The surface this nanobody covers is a patch of strands and neighboring loops on the PRC barrel domain of RimM, a ribosome maturation factor from Hyphomonas neptunium. Every structure and binding effect described here comes from computation, not measurement.

Target sequence: EDEFYFEDLIGMPVYTVGEEPEARVRAVQNFGSGDLLEIEIPGAPATIYVPLTRADVPVIDMAAHRIVIPELSLW

Starting nanobody: QVQLVESGGGLVQAGDSLRLSCAASGRTSRILNMGWFRQAPGKERERVASINIPNGYTDYADSVKGRFTISRDNAKRTLYLQMNTLKPEDTAVYYCAARASLSEKYWGQGTQVTVSS

Predicted structure:
């Protein structure tokens, strides 16, 4: 839980296992059950939501401009 | 903590329609995505249709697009799959699925759909 503002996450590249980003953060949303990253994946018909937790989002590196979601999937 | 129970499967003729239901119970408030998957004998389980709960967006496998419609009744916590113009290749066990996180997923026991030619 590094210090950051949610607005700073918007637009950040999202990585899984490789050296190239596979998605980006479109927004940070909360519909009443906790904070969610709204993730935009190129070629996907819609964004997906991932809980903003260490289990789902183990790496948020503001200095390296890098978010890692190892198990990112459209499902 | 979340239970999913499918119903509505059966034996129908090609061209017929069928509606599947999935009743969700338990701690459902954190569910972010629900969907229908199917598995025919000797084949891998495949996604048929899904719905993102927060934004309502739906997605369909190409093989069912235009024929199947996923929907949800929020008040009853029930997911539906309307299957029109059924084909023999739609024969499979259909599973309801729900996801609360990338690692927290729930599956129903499945309902058999058999489409005779």
């Amino acid at each position: 839980e590094d210090e950051f503002y949610f607005e700073d996450l918007i637009g950040m590249p999202v990585y899984t296992v490789g050296e190239e980003p596979e998605a980006r953060v479109r927004a940070v949303q909360n519909f009443g059950s906790g904070d969610l990253l709204e993730i935009e994946i190129p070629g996907a018909p819609a964004t997906i939501y991932v809980p903003l937790t260490r289990a789902d989002v183990p790496v948020i590196d503001m200095a390296a401009h890098r978010i890692v979601i190892p198990e990112l999937s459209l499902w | 903590q979340v239970q999913l129970v499918e119903s509505g499967g059966g034996l129908v003729q090609a061209g017929d329609s069928l509606r599947l239901s999935c009743a969700a119970s338990g701690r459902t408030s954190r569910i972010l995505n629900m969907g229908w998957f199917r598995q025919a004998p000797g084949k891998e389980r495949e996604r048929v249709a899904s719905i993102n709960i927060p934004n309502g967006y739906t997605d369909y496998a190409d093989s069912v697009k235009g024929r199947f419609t996923i929907s949800r009744d929020n008040a009853k916590r029930t997911l539906y799959l309307q299957m029109n113009t059924l084909k023999p290749e739609d024969t499979a066990v259909y599973y309801c699925a729900a996801r609360a996180s990338l690692s927290e997923k729930y599956w129903g026991q499945g309902t058999q759909v058999t489409v005779s030619s």

Each chain is numbered sequentially, without an antibody numbering scheme. Replacements are always in the binder, and each trial is compared with the running best, initially the starting design.

Q: Binder Asn55, in CDR2, rests against target Tyr49. What does Asn55 to Leu do?

A: The calculation strongly disfavors it and finds no convincing bound arrangement. Leucine is similar in size but cannot hydrogen-bond through its side chain, so the polar amide may matter here.

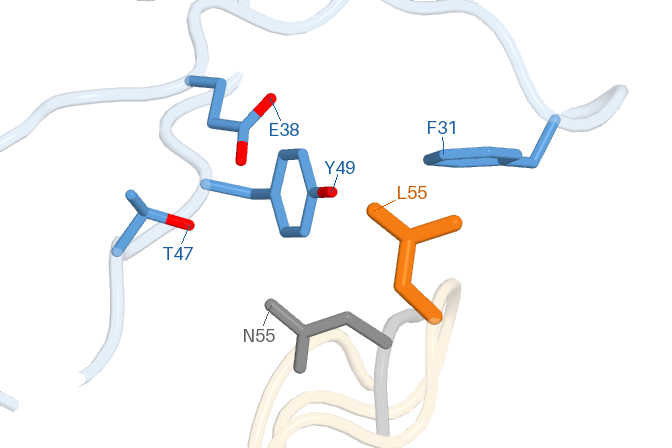
Asn55 to Leu near target Thr47 and Tyr49, with the old side chain gray, the new one orange and target residues blue. Each close-up shows one of several predicted models, with close polar atoms joined by dashes; the discussion ignores those that don't recur across predictions.

Q: In CDR1, binder Leu32 nestles against target Leu36, Tyr49 and Pro51. In CDR3, Leu102 touches target Val50 and Asp56, and its backbone hydrogen-bonds to Asp56. What follows from Leu32 to Phe with Leu102 to Phe?

A: The pair is predicted to be very harmful, leaving the binder's position uncertain. Either ring could be too bulky for a space that suits leucine.

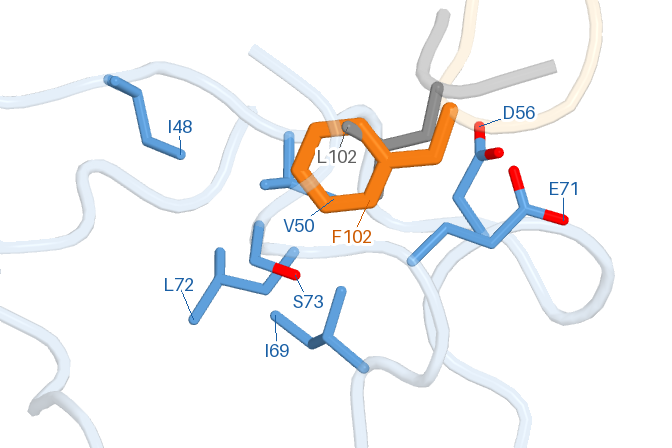
Leu102 to Phe near target Val50, Asp56 and Ile69.

Q: How does Leu32 to Tyr fare alone, at that same contact with target Leu36, Tyr49 and Pro51?

A: It is predicted to destabilize the complex severely, and no reliable model emerges. This hydrophobic patch probably fits a compact, branched side chain better than a broad ring.

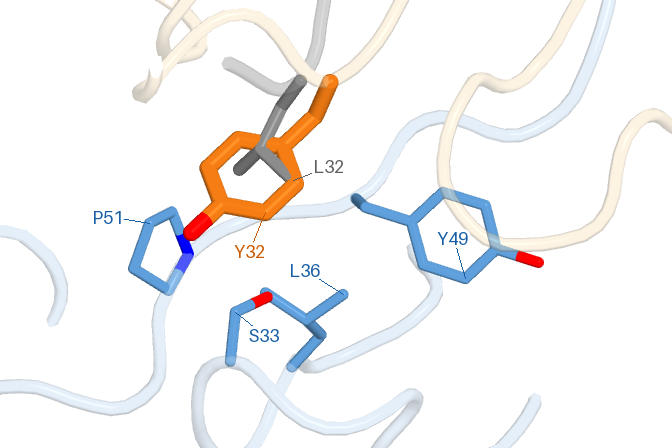
Leu32 to Tyr beside target Leu36, Tyr49 and Pro51.

Q: Binder Arg99, in CDR3, lies against target Trp75 and hydrogen-bonds to the backbones of Tyr49 and Trp75. What comes of Arg99 to Tyr?

A: This replacement is heavily disfavored by the calculation. There is no dependable structure to inspect, but a stiff ring may not fit where arginine's flexible chain runs.

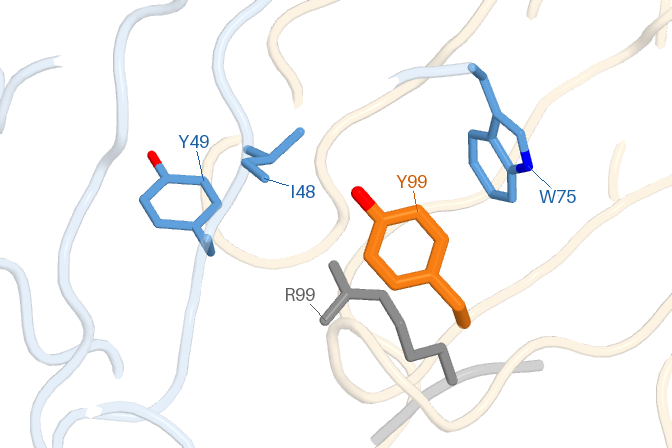
Arg99 to Tyr near target Ile48, Tyr49 and Trp75.

Q: What about Arg99 to Ile, which also gives up those hydrogen bonds to target Tyr49 and Trp75?

A: It is predicted to be harmless, with no clear gain, and is not kept. Isoleucine sits against target Leu74 and Trp75. Binder Asn33 gains a hydrogen bond to Trp75 and Trp107 moves against it, while Lys105 leaves that ring and bonds to the Leu74 backbone. Arginine's charge thus seems dispensable when aliphatic packing and neighboring residues compensate.

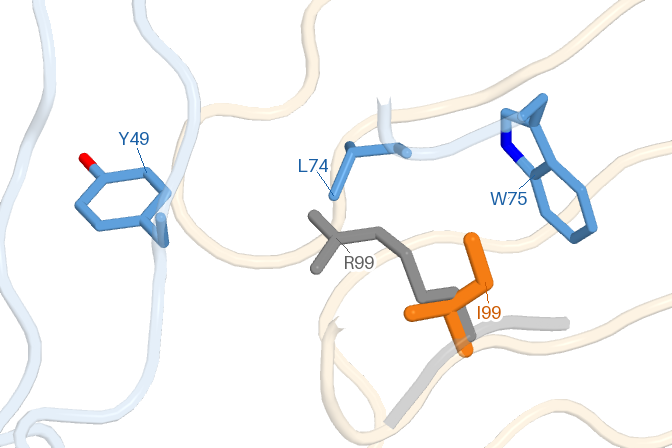
Arg99 to Ile near target Tyr49, Leu74 and Trp75.

Q: Binder Leu32 contacts target Leu36, Tyr49 and Pro51, while Ser103 in CDR3 only grazes target Asp56. What happens with Leu32 to Met plus Ser103 to Phe?

A: Together they are predicted to destabilize the complex greatly, and the binder finds no trustworthy placement. Methionine may lack leucine's snug shape, though the phenylalanine could also be responsible.

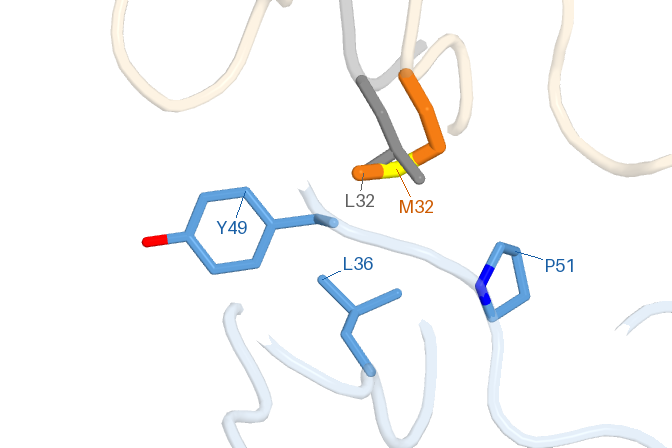
Leu32 to Met beside target Leu36, Tyr49 and Pro51.

Q: Binder Lys105, in CDR3, leans on target Trp75. What is the effect of Lys105 to Val?

A: The calculation favors it, and Val105 enters the running best. Valine only brushes Trp75, but binder framework residue Arg47 now lies against that tryptophan and hydrogen-bonds to its backbone. Binder Arg99 loses its bond to target Tyr49, and Leu102 its contact with Val50. The benefit may be indirect, with a short, uncharged side chain letting Trp75 settle toward the framework.

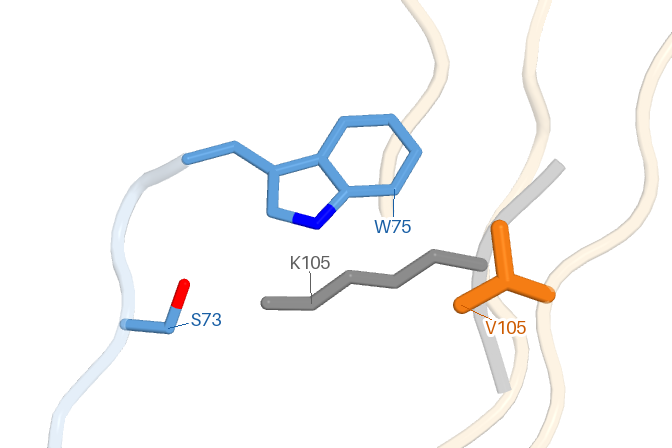
Lys105 to Val near target Ser73 and Trp75.

Q: Binder Arg30, in CDR1, makes only glancing contact with target Ser33. How does Arg30 to Ser compare?

A: The predicted effect is neutral, so the running best stands. Serine's contact is just as faint, and the backbone bond from binder Leu102 to target Asp56 disappears. The long, charged side chain seems to contribute little directly.

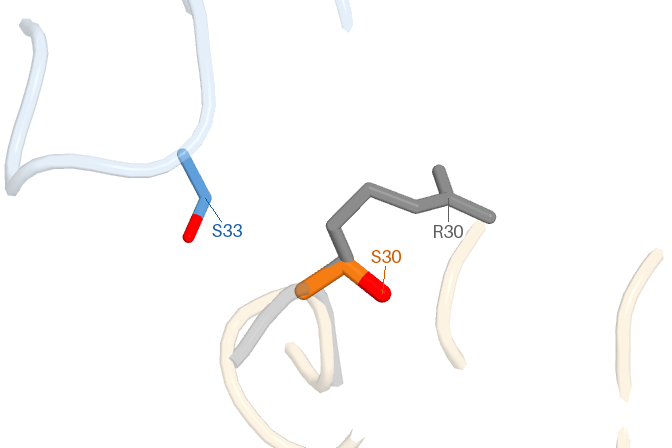
Arg30 to Ser beside target Ser33.

Q: In CDR1, binder Asn33 rests on target Trp75 and Met34 scarcely reaches it. What results from Asn33 to Phe with Met34 to Val?

A: The calculation disfavors the pair by a wide margin and yields no credible complex. Phenylalanine might crowd Trp75, or valine might disturb the nanobody's core, into which this methionine usually points.

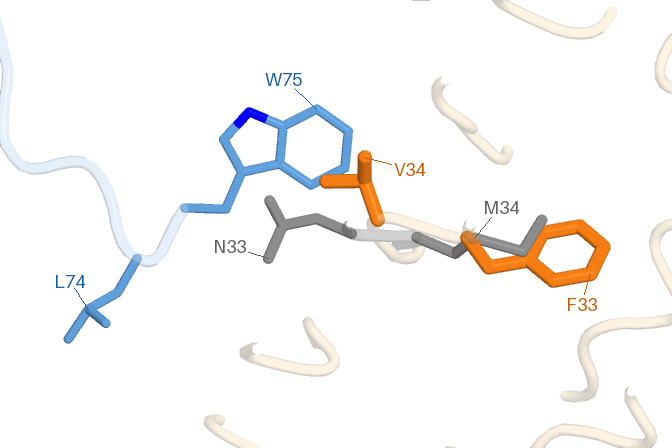
Asn33 to Phe and Met34 to Val, laid onto the earlier design's pose near target Leu74 and Trp75.

Q: Binder Ser29, in CDR1, hydrogen-bonds to target Ser33 through both backbone and side chain. Asn55 now lightly touches target Ala46, Thr47 and Tyr49. What do Ser29 to Gln and Asn55 to Ile do?

A: They are predicted to be highly harmful, with no well-defined binding mode. Glutamine may be too long for the bond to Ser33, and position 55 again loses its polar group. Their effects cannot be separated.

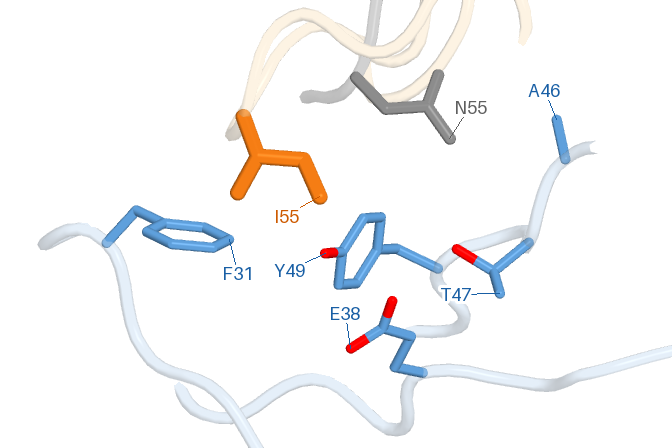
Asn55 to Ile near target Ala46, Thr47 and Tyr49.

Q: Binder Leu102 now touches target Asp56 and Pro70, with a backbone hydrogen bond to Asp56. How does Leu102 to Ile fare?

A: It is predicted to be harmless but no better, and Leu102 stays. Isoleucine preserves both interactions with Asp56 and trades Pro70 for Glu71. A backbone bond can plausibly survive an exchange between such similar side chains.

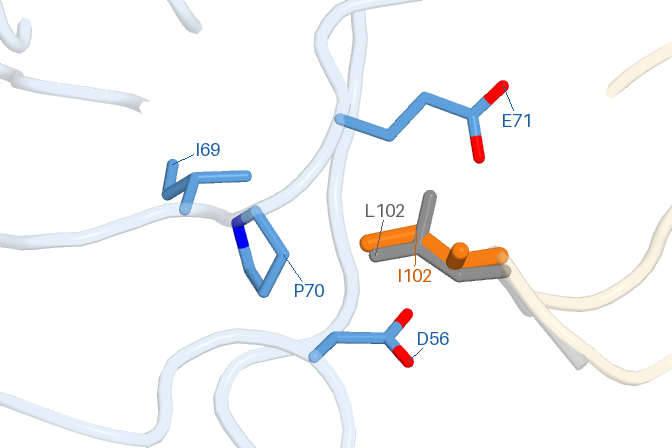
Leu102 to Ile near target Asp56, Pro70 and Glu71.

Q: Binder Asn33 sits against target Trp75. What does Asn33 to Asp bring?

A: The calculation neither favors nor disfavors it, and it is set aside. Aspartate keeps the Trp75 contact, and binder Leu102 regains target Val50. The nearly identical shape probably matters more here than the added charge.

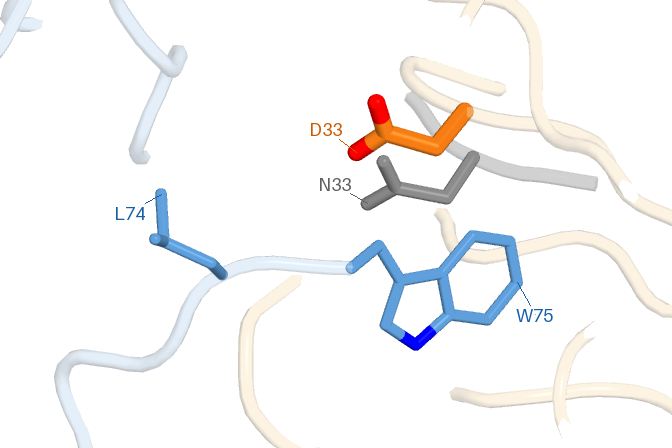
Asn33 to Asp near target Leu74 and Trp75.

Q: Binder Ala98, in CDR3, is just within reach of target Trp75. What happens with Ala98 to Arg?

A: A large destabilization of the complex is predicted, with no settled placement of the binder. At the base of CDR3, a long, charged side chain may distort the loop.

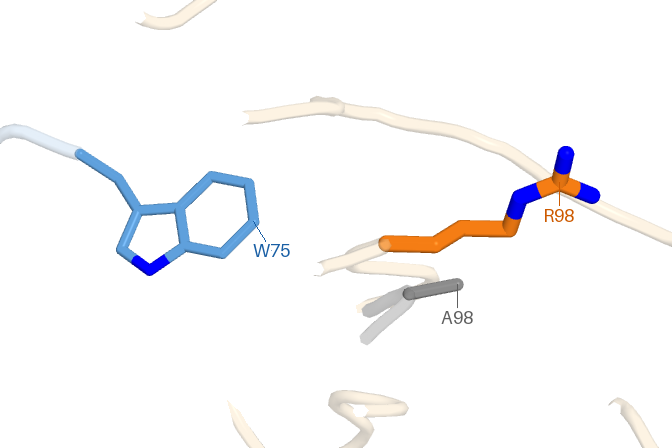
Ala98 to Arg near target Trp75.

Q: Binder Ser103 has no consistent contact with the target at this point. What does Ser103 to Tyr do?

A: It is predicted to be helpful, and Tyr103 joins Val105 in the running best. The ring skims target Ala55, Asp56 and Pro70. It may cover the edge of the site, though such light contacts do not fully explain the gain. In hindsight, Met32 looks the likelier culprit in the earlier pairing with Phe103.

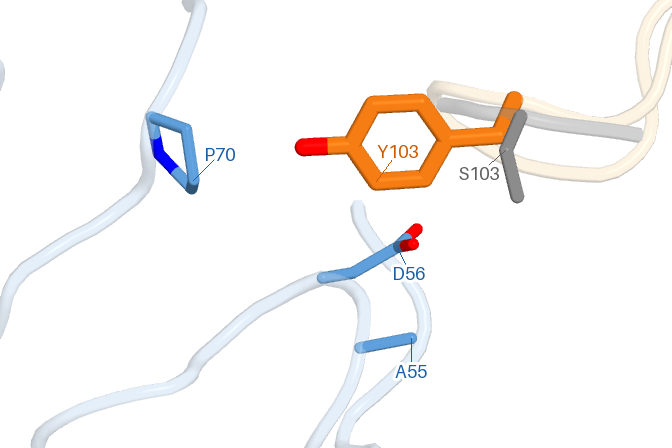
Ser103 to Tyr near target Ala55, Asp56 and Pro70.

Q: Binder Ser29 hydrogen-bonds to target Ser33, and Leu102 rests on target Asp56 while bonding to it through the backbone. What follows from Ser29 to Asp with Leu102 to Ile?

A: The pair is predicted to stabilize the complex, and both are carried forward. Asp29 retains the hydrogen bonds and also packs against Ser33, while Ile102 keeps leucine's contacts. A short carboxylate is a good partner for a serine hydroxyl. Ile102 alone was neutral, which hints at Asp29 as the source, but that trial preceded Tyr103.

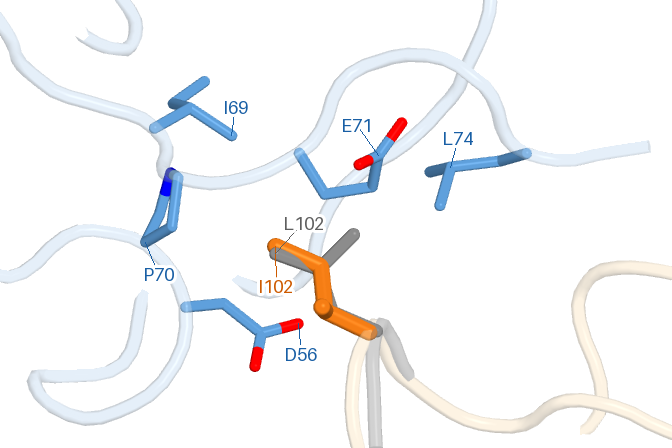
Leu102 to Ile near target Asp56, Pro70 and Leu74.

Q: Binder Arg30 grazes target Ser33, and binder Asn33 lies on Trp75. How do Arg30 to Ser and Asn33 to Asp fare together?

A: The calculation disfavors the combination, although each was neutral in an earlier design. Both positions keep their contacts, and binder Arg47 and Arg99 gain bonds to the backbones of target Trp75 and Tyr49, respectively. However, Asp29 stops packing on target Ser33, and Asn55 loses a bond it has formed to the target's Thr47 backbone. With Asp29 present, CDR1 may become too negative for this acidic target.

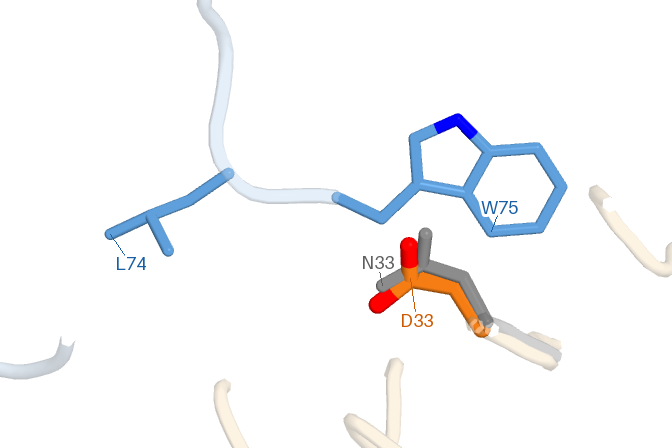
Asn33 to Asp near target Leu74 and Trp75.

Q: In CDR3, binder Ser101 sits against target Pro51, and Val105 now packs on Trp75. What comes of Ser101 to Gly with Val105 to Lys?

A: This pair is predicted to be harmful and is dropped. Glycine makes only faint contact with target Pro51 and Asp56, while lysine still touches Trp75. The Asp29 packing and the Asn55 bond to target Thr47 are again lost. Glycine may loosen the loop, and lysine reverses an earlier predicted gain, so either could contribute.

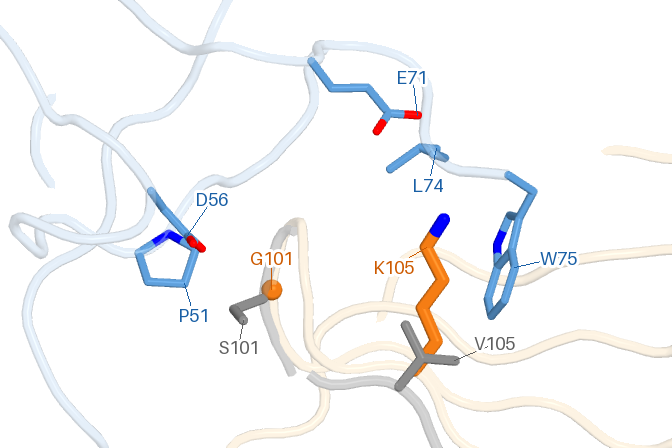
Ser101 to Gly and Val105 to Lys near target Pro51, Asp56 and Trp75.

The best design overall carries Ser29 to Asp, Leu102 to Ile, Ser103 to Tyr and Lys105 to Val. The calculation strongly favors it over the start, though its modelled interface is only moderately certain.

Final nanobody: QVQLVESGGGLVQAGDSLRLSCAASGRTDRILNMGWFRQAPGKERERVASINIPNGYTDYADSVKGRFTISRDNAKRTLYLQMNTLKPEDTAVYYCAARASIYEVYWGQGTQVTVSS

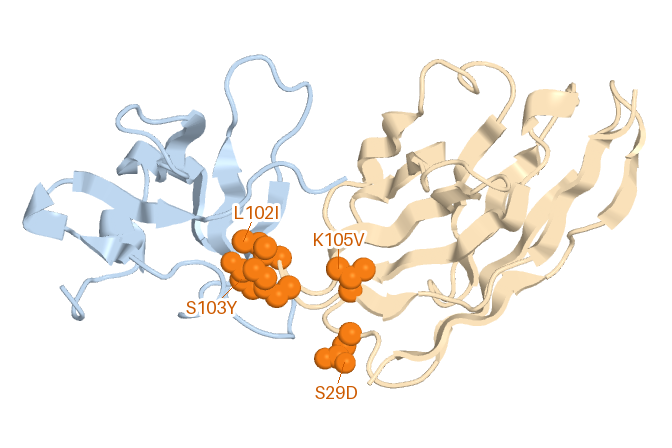
The whole final complex, with the target pale blue, the binder pale orange and the side chains that differ from the start as orange spheres.

The predictions favor a binder that cradles target Trp75, here with Asn33, Phe37, Arg47, Ser50, Ala97, Arg99 and Val105. Valine is preferred to lysine at 105, and position 99 accepts arginine or isoleucine. Target Leu36, Tyr49 and Pro51 form another hydrophobic anchor, best met by binder Leu32 among the residues tried, with Pro54 and Ser101 alongside.

Around these anchors, the predictions favor short polar side chains: binder Asp29 at target Ser33, and Asn52 and Asn55 at the target's Thr47 backbone. Near target Asp56, they favor leucine or isoleucine at binder position 102, with its backbone hydrogen bond, and tyrosine at 103.

They argue against tyrosine at 32 or 99, arginine at 98 and branched hydrophobic residues at 55. Phenylalanine at 33 or 102 and glycine at 101 are suspect, though tested only in pairs. Replacements predicted to be harmless separately should not be assumed harmless together.